# Fitting a helical minibinder to ribosomal protein uL14

How does a binder grip a patch that is greasy in the middle and charged at the rim? This site on archaeal uL14, a protein of the large ribosomal subunit, exposes Ile, Trp and Val side chains on strands bordered by lysine-rich loops. A partner has to cover the hydrophobic surface while accommodating those charges. None of the designs was made or assayed, so all structures and binding outcomes here are predictions.

Target sequence: MAKKARKGGHIMKGFPSRSLPKNSFVKVVDNSGAKEIKIIAVKGHVTTKKRMPAARVGDMVWGSITAGDVKIKGTVLNGVVVRAKKEYRRANGWHVQFESNGIILINADGTPKGTIIKGPVAREAIEFFPEIGKIAKSVV

Starting binder, 63 residues: SAEEGLRALIAFVDKNADPKYIEVWLDILFDLLDQIPDEELADRYYNEFYAAFTKGQERRRNQ

Folding the sequences together gives this model.
Amino acid sequence: MAKKARKGGHIMKGFPSRSLPKNSFVKVVDNSGAKEIKIIAVKGHVTTKKRMPAARVGDMVWGSITAGDVKIKGTVLNGVVVRAKKEYRRANGWHVQFESNGIILINADGTPKGTIIKGPVAREAIEFFPEIGKIAKSVV
Amino acid sequence: SAEEGLRALIAFVDKNADPKYIEVWLDILFDLLDQIPDEELADRYYNEFYAAFTKGQERRRNQ
């Protein structure tokens, strides 16, 4: 389980680390049928020179499904990072660290493709994508 | 203009949704969207691109 965050953060200006770079492979932690996704772009991230695009908790990504059900494998879909192993600090001074990285798949309107998320969801993900809160069982 | 570029990109992707080129198209898309100050308009173009690519991807997988 993640280290506890004792107080809510103000994540609109929040500071989760960008720890999931382009071309990394991340577990899909919903019940959409996908098991693993390769990150190919992060929405809203244009880097001009020396920085590689990287996702953080609460980011929307484009990715290619590399493992999962036959109907979904090989497709390019969107996901939201719901947790990350890299420790980050919230505005209230508390640190948050999850035991695993996790992405869930979303539709164009921001609604999740699955109905269940395995394990904890960072509140930053819910603040940017409120519909995730409807299927999150544990929010940190 | 950014809007002319967006319309051209969406039209091209609507006809040519090969996932091999998605990273290039996303780079162009996000650069052009950053130049649109009206967030609602930018969201509409984003959704048009999304629809064009996903419909094209589905067509290619069914062939």
């Amino acid at each position: 389980m993640a280290k506890k965050a004792r107080k809510g953060g103000h994540i609109m200006k929040g500071f989760p680390s960008r720890s999931l770079p382009k071309n990394s492979f991340v577990k899909v932690v919903d019940n959409s049928g996908a098991k693993e996704i390769k990150i190919i772009a992060v929405k809203g991230h244009v880097t001009t020179k020396k920085r590689m695009p990287a996702a953080r908790v609460g980011d929307m990504v484009w990715g290619s499904i590399t493992a999962g059900d036959v109907k979904i494998k090989g497709t390019v879909l969107n996901g939201v990072v719901v947790r990350a192993k890299k420790e980050y600090r919230r505005a209230n001074g508390w640190h948050v660290q999850f035991e695993s990285n996790g992405i869930i798949l979303i539709n164009a309107d921001g609604t999740p493709k699955g109905t269940i998320i395995k394990g904890p969801v960072a509140r930053e993900a819910i603040e940017f994508f409120p519909e995730i809160g409807k299927i999150a069982k544990s929010v940190v | 203009s950014a809007e002319e570029g967006l319309r051209a990109l969406i039209a091209f992707v609507d006809k040519n949704a090969d996932p091999k080129y998605i990273e290039v198209w996303l780079d162009i898309l996000f650069d052009l969207l950053d130049q649109i100050p009206d967030e609602e308009l930018a969201d509409r173009y984003y959704n048009e691109f999304y629809a064009a690519f996903t419909k094209g991807q589905e067509r290619r997988r069914n062939q």

At the start, the binder's second and third helices surrounded target Trp62 with Ile22, Leu26, Tyr46, Phe49, Tyr50 and Phe53. Each candidate carried one binder mutation and was compared with the best design so far. A mutation was kept only where stated.

1. Thr54→Glu, in helix 3, left computed binding about the same. Thr had no steady partner, whereas Glu formed a salt bridge with target Lys113. The binder also moved, pairing its Asp27 with target Arg51, for no net benefit.

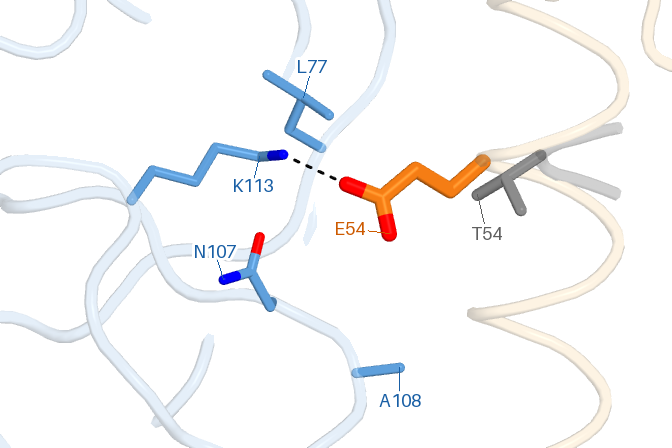
Thr54→Glu near target Asn107, Ala108 and Lys113, with the old side chain in gray, the new one in orange and target residues in blue. Dashes in these pictures mark polar contacts in a single prediction; the text counts only contacts that most of the models share.

2. With Gln57→His, further along helix 3, predicted binding hardly changed. His preserved the hydrogen bond to the backbone of target Val76 but no longer lay against target Thr75, so it seemed an adequate substitute.

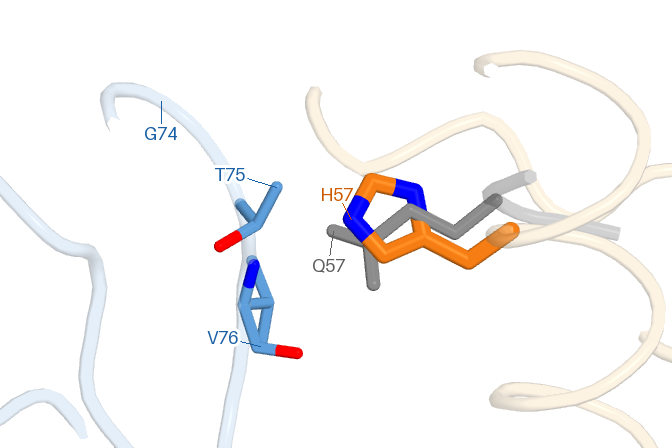
Gln57→His beside target Gly74, Thr75 and Val76.

3. Tyr46→Leu was predicted to bind worse. The helix 3 tyrosine had rested against target Lys43 and Trp62 and hydrogen-bonded to the latter. Leu lacks both ring and hydroxyl, and the variant could not be placed reliably, leaving it unclear which mattered.

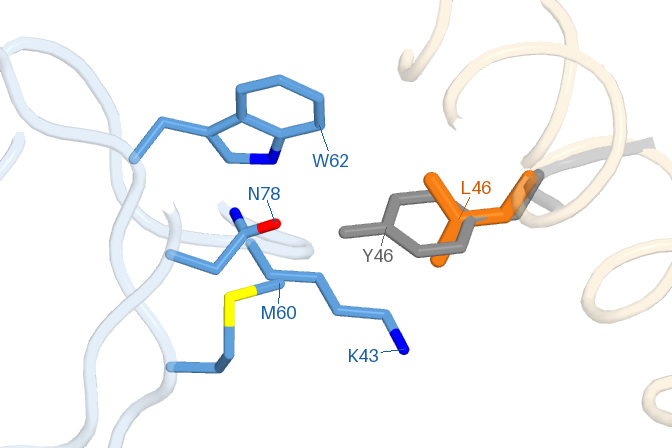
Tyr46→Leu, overlaid on the earlier pose, with target Lys43, Met60, Trp62 and Asn78.

4. Tyr50→Phe made little difference to computed binding. Removing this helix 3 hydroxyl cost a hydrogen bond to target Asn78 and contact with target Ala108, while the ring stayed on target Trp62. The bond was apparently dispensable.

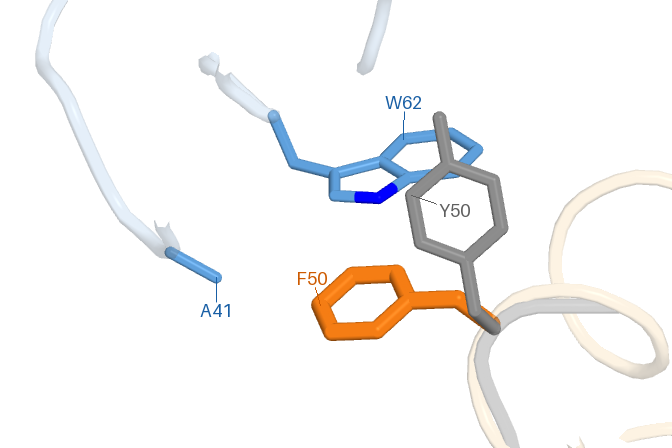
Tyr50→Phe, with the old binder overlaid on the new pose, near target Ala41 and Trp62.

5. Predicted binding held level after Gln57→Met. Met gave up the contacts with target Thr75 and Val76, backbone hydrogen bond included, and binder Arg61 lost its hold too. This end of helix 3 seemed to contribute little.

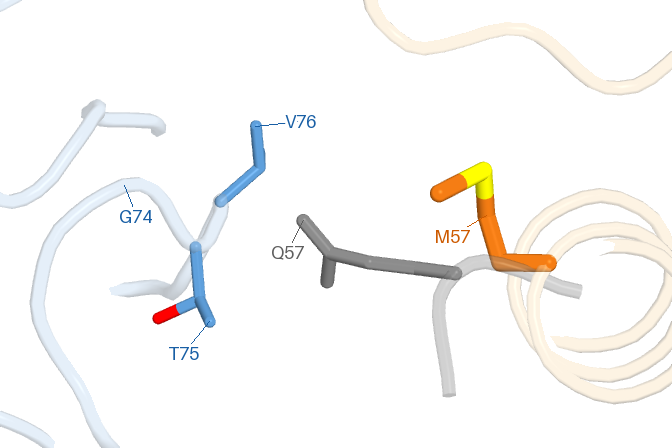
Gln57→Met near target Gly74, Thr75 and Val76.

6. Arg61→Phe was predicted to bind about as well as the start. Arg had hydrogen-bonded to the backbone of target Lys71 and touched target Thr75. Phe leaned on both residues, apparently an even trade of polar for nonpolar contact.

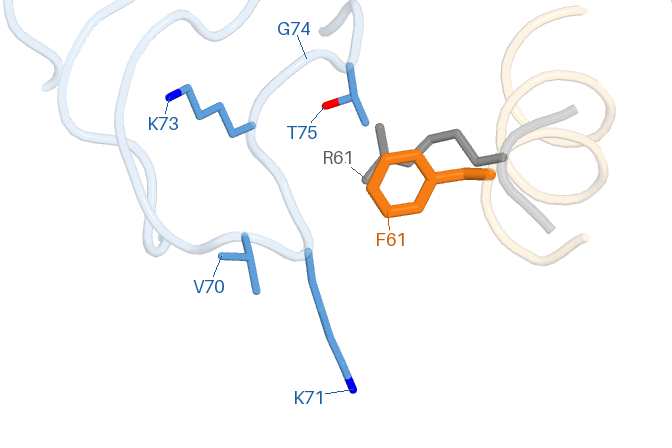
Arg61→Phe among target Val70, Lys71, Gly74 and Thr75.

7. Tyr50→Val sent computed binding up sharply and became the best design so far. Val still touched target Trp62 and Ala108 but no longer reached target Asn78. The binder resettled, bringing its Asp27 and Phe30 to target Arg51 and its Ile36 backbone to target Lys49. Those contacts had also appeared in candidate 1, so they could not explain the gain alone. Since Phe had been neutral here, a smaller side chain may have let the helix seat more comfortably.

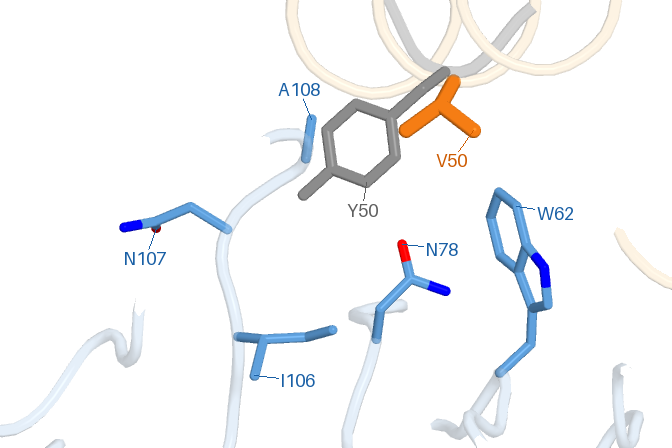
Tyr50→Val with target Trp62, Asn78 and Ala108.

8. Thr54→Glu, now on the Val50 design, was predicted to bind worse. In place of the uninvolved Thr, Glu only grazed target Asn107, Ala108 and Lys113. It may have brought a charge to the interface without the salt bridge to pay for it.

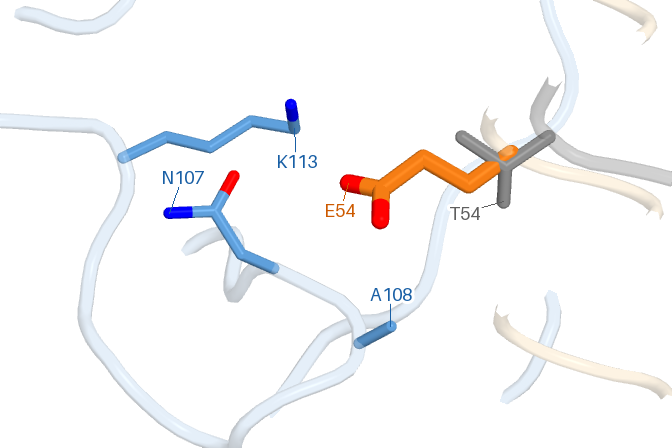
Thr54→Glu near target Asn107, Ala108 and Lys113.

9. Asn47→Trp, in helix 3, had no clear effect on computed binding. Asn had made no lasting contact, while Trp reached target Met60, Ala108 and Gly110. The binder shifted away from target Arg51, however, perhaps cancelling the value of the added surface.

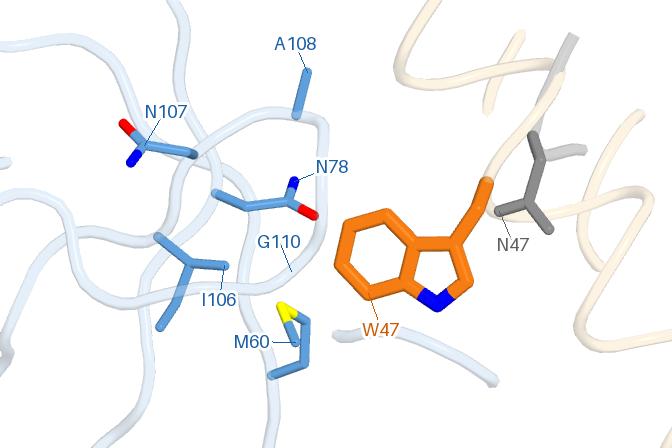
Asn47→Trp with target Met60, Ala108 and Gly110.

10. Computed binding fell steeply with Phe53→Ala. The helix 3 ring had spanned target Trp62 and Val76, which a methyl group is too small to do. No dependable pose emerged, suggesting that Phe53 was a hydrophobic anchor.

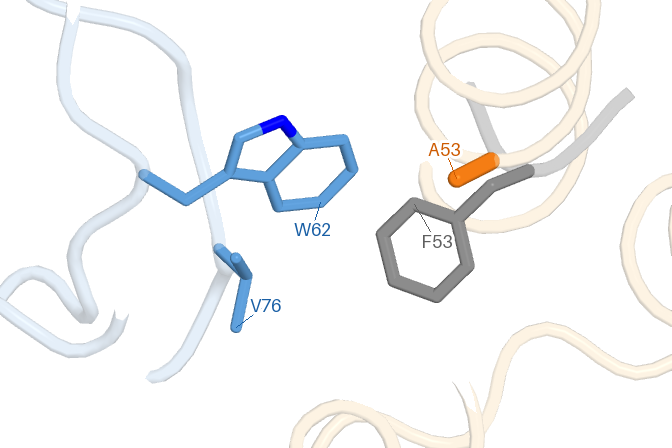
Phe53→Ala opposite target Trp62 and Val76.

11. Pro37→Ala, in the loop between helices 2 and 3, was predicted to bind worse. The backbone at this position lost its hydrogen bond to target Lys49. Proline's rigidity may have held the loop in a suitable shape.

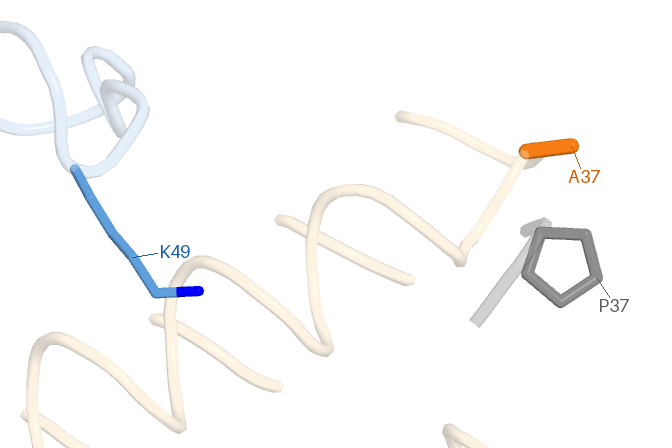
Pro37→Ala near target Lys49.

12. Glu23→Ile brought computed binding down a long way. The helix 2 glutamate had formed a salt bridge with target Lys22 and lain against target Ile40. Ile kept neither contact, suggesting that this spot needed reach and negative charge more than hydrophobicity.

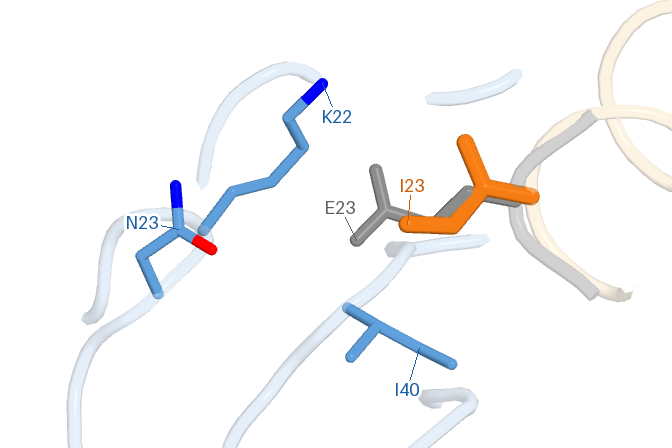
Glu23→Ile with target Lys22, Asn23 and Ile40.

13. Predicted binding dropped with Phe30→Gln in helix 2. Phe had lain against target Thr48 and Arg51. Gln kept Thr48 and hydrogen-bonded to target Lys22, but the binder moved and its Asp27 lost the salt bridge to target Arg51. The new polar contact seemed a poor replacement for the ring.

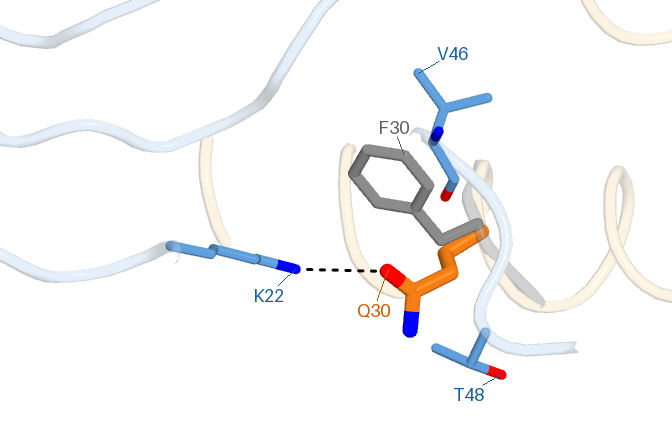
Phe30→Gln, with the old binder overlaid on the new pose, near target Lys22, Val46 and Thr48.

14. Asp34→Glu, late in helix 2, was also predicted to bind worse. Asp had only brushed target Lys49 and Lys50, while the longer Glu met target Val46 and Thr47. The charge was unchanged, so the cost may have come from the accompanying shift, which broke the links to target Arg51 and Lys49.

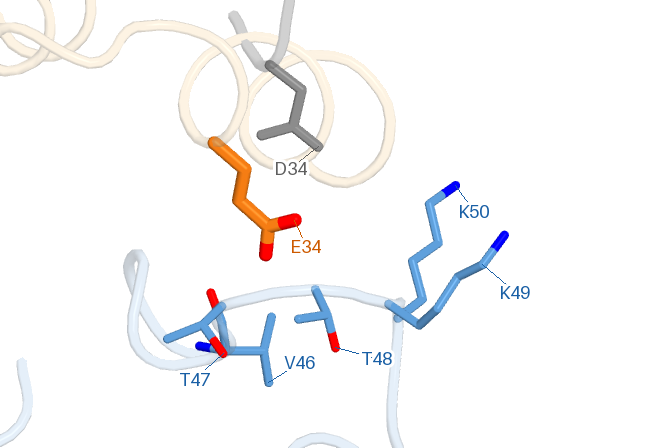
Asp34→Glu beside the target loop from Val46 to Lys50.

15. With Ile36→Asp, computed binding went up, making this the best design so far. The loop position lost its backbone hydrogen bond to target Lys49, and Asp found no steady partner. Instead the binder repositioned, leaving target Arg51: its Glu23 paired with target Lys38, Leu26 met target Ile40, and Phe30 met target Val46. The benefit seemed indirect, perhaps from a reshaped loop or from extra negative charge facing a basic target.

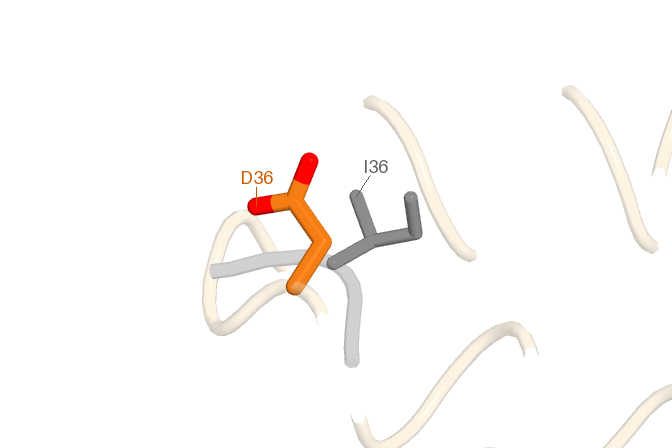
Ile36→Asp, with the old binder overlaid on the new pose and no target residue close enough to draw.

16. Thr54→Glu, on the Val50/Asp36 design, was predicted to bind far worse. Thr now sat just within reach of target Trp62, and the Glu variant had no trustworthy placement. Its differing outcomes suggested that tolerance for a long, charged side chain here depended on how the binder sat.

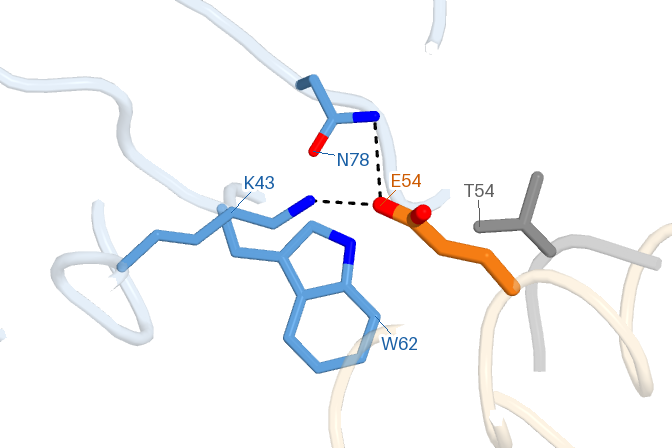
Thr54→Glu with target Lys43, Trp62 and Asn78.

17. Computed binding went down when Asn47→Trp was added to the same design. Asn had skimmed target Lys43, and Trp again reached target Met60, Ala108 and Gly110. As before, the ring came with a rearrangement, this time separating binder Glu23 from target Lys38 and binder Leu26 from target Ile40, which may have outweighed the gain.

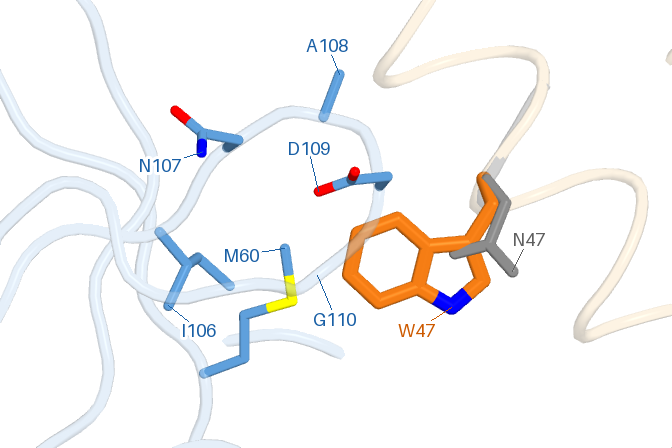
Asn47→Trp, with the old binder overlaid on the new pose, near target Met60, Ala108 and Gly110.

18. Asp34→Leu was predicted to bind much worse. In this design, Asp hydrogen-bonded to both the side chain and backbone of target Thr48, which Leu's side chain cannot do. Leu settled on target Val46, and binder Phe30 lost that contact as the helices moved. Together with the Glu result, this suggested a preference for a short polar side chain.

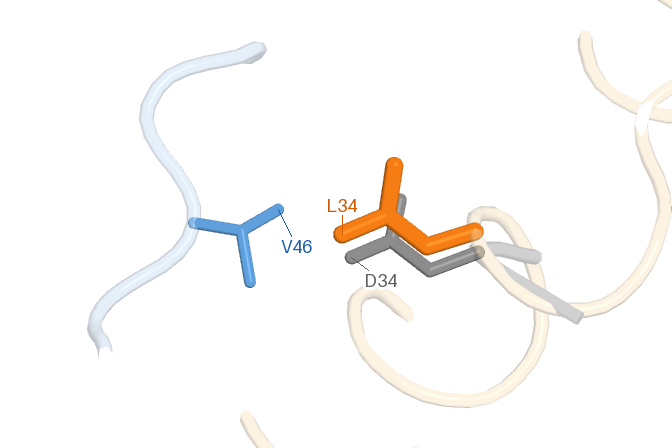
Asp34→Leu beside target Val46.

The best design overall was candidate 15, Ile36→Asp/Tyr50→Val. It was predicted to bind far better than the start, with a confidently modelled interface.

Final binder: SAEEGLRALIAFVDKNADPKYIEVWLDILFDLLDQDPDEELADRYYNEFVAAFTKGQERRRNQ

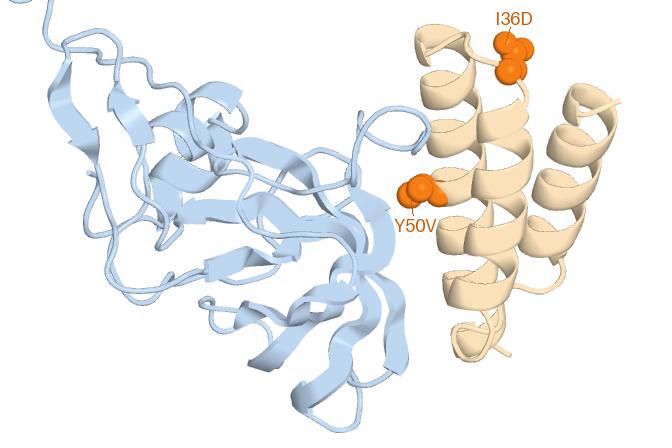
The final complex, with the target in pale blue, the binder in pale orange and the mutated side chains as orange spheres.

## What this target wants from a binder

The predictions favored hydrophobic cover over target Ile40, Trp62 and Val76, with a large ring at binder position 53 and compact Val at 50. Binder Ile22, Leu26 and Phe49 completed that cover, though they were never varied. Aromatic Tyr46 and Phe30 on the binder each outperformed the one replacement tried, and both ended up against target Val46.

At the rim, the predictions favored acidic binder residues: Glu23 facing a target lysine and Asp34 hydrogen-bonding to target Thr48. The binder's loop did best with Asp36 and Pro37, while its positions 57 and 61 tolerated substitution in the starting design.

The changes to avoid, on these predictions, were shrinking Phe53, making Glu23 or Asp34 hydrophobic, lengthening Asp34, and adding Glu54 or Trp47 to the final design. A new contact often came with a shift that cost others, so each mutation had to be judged across the whole interface.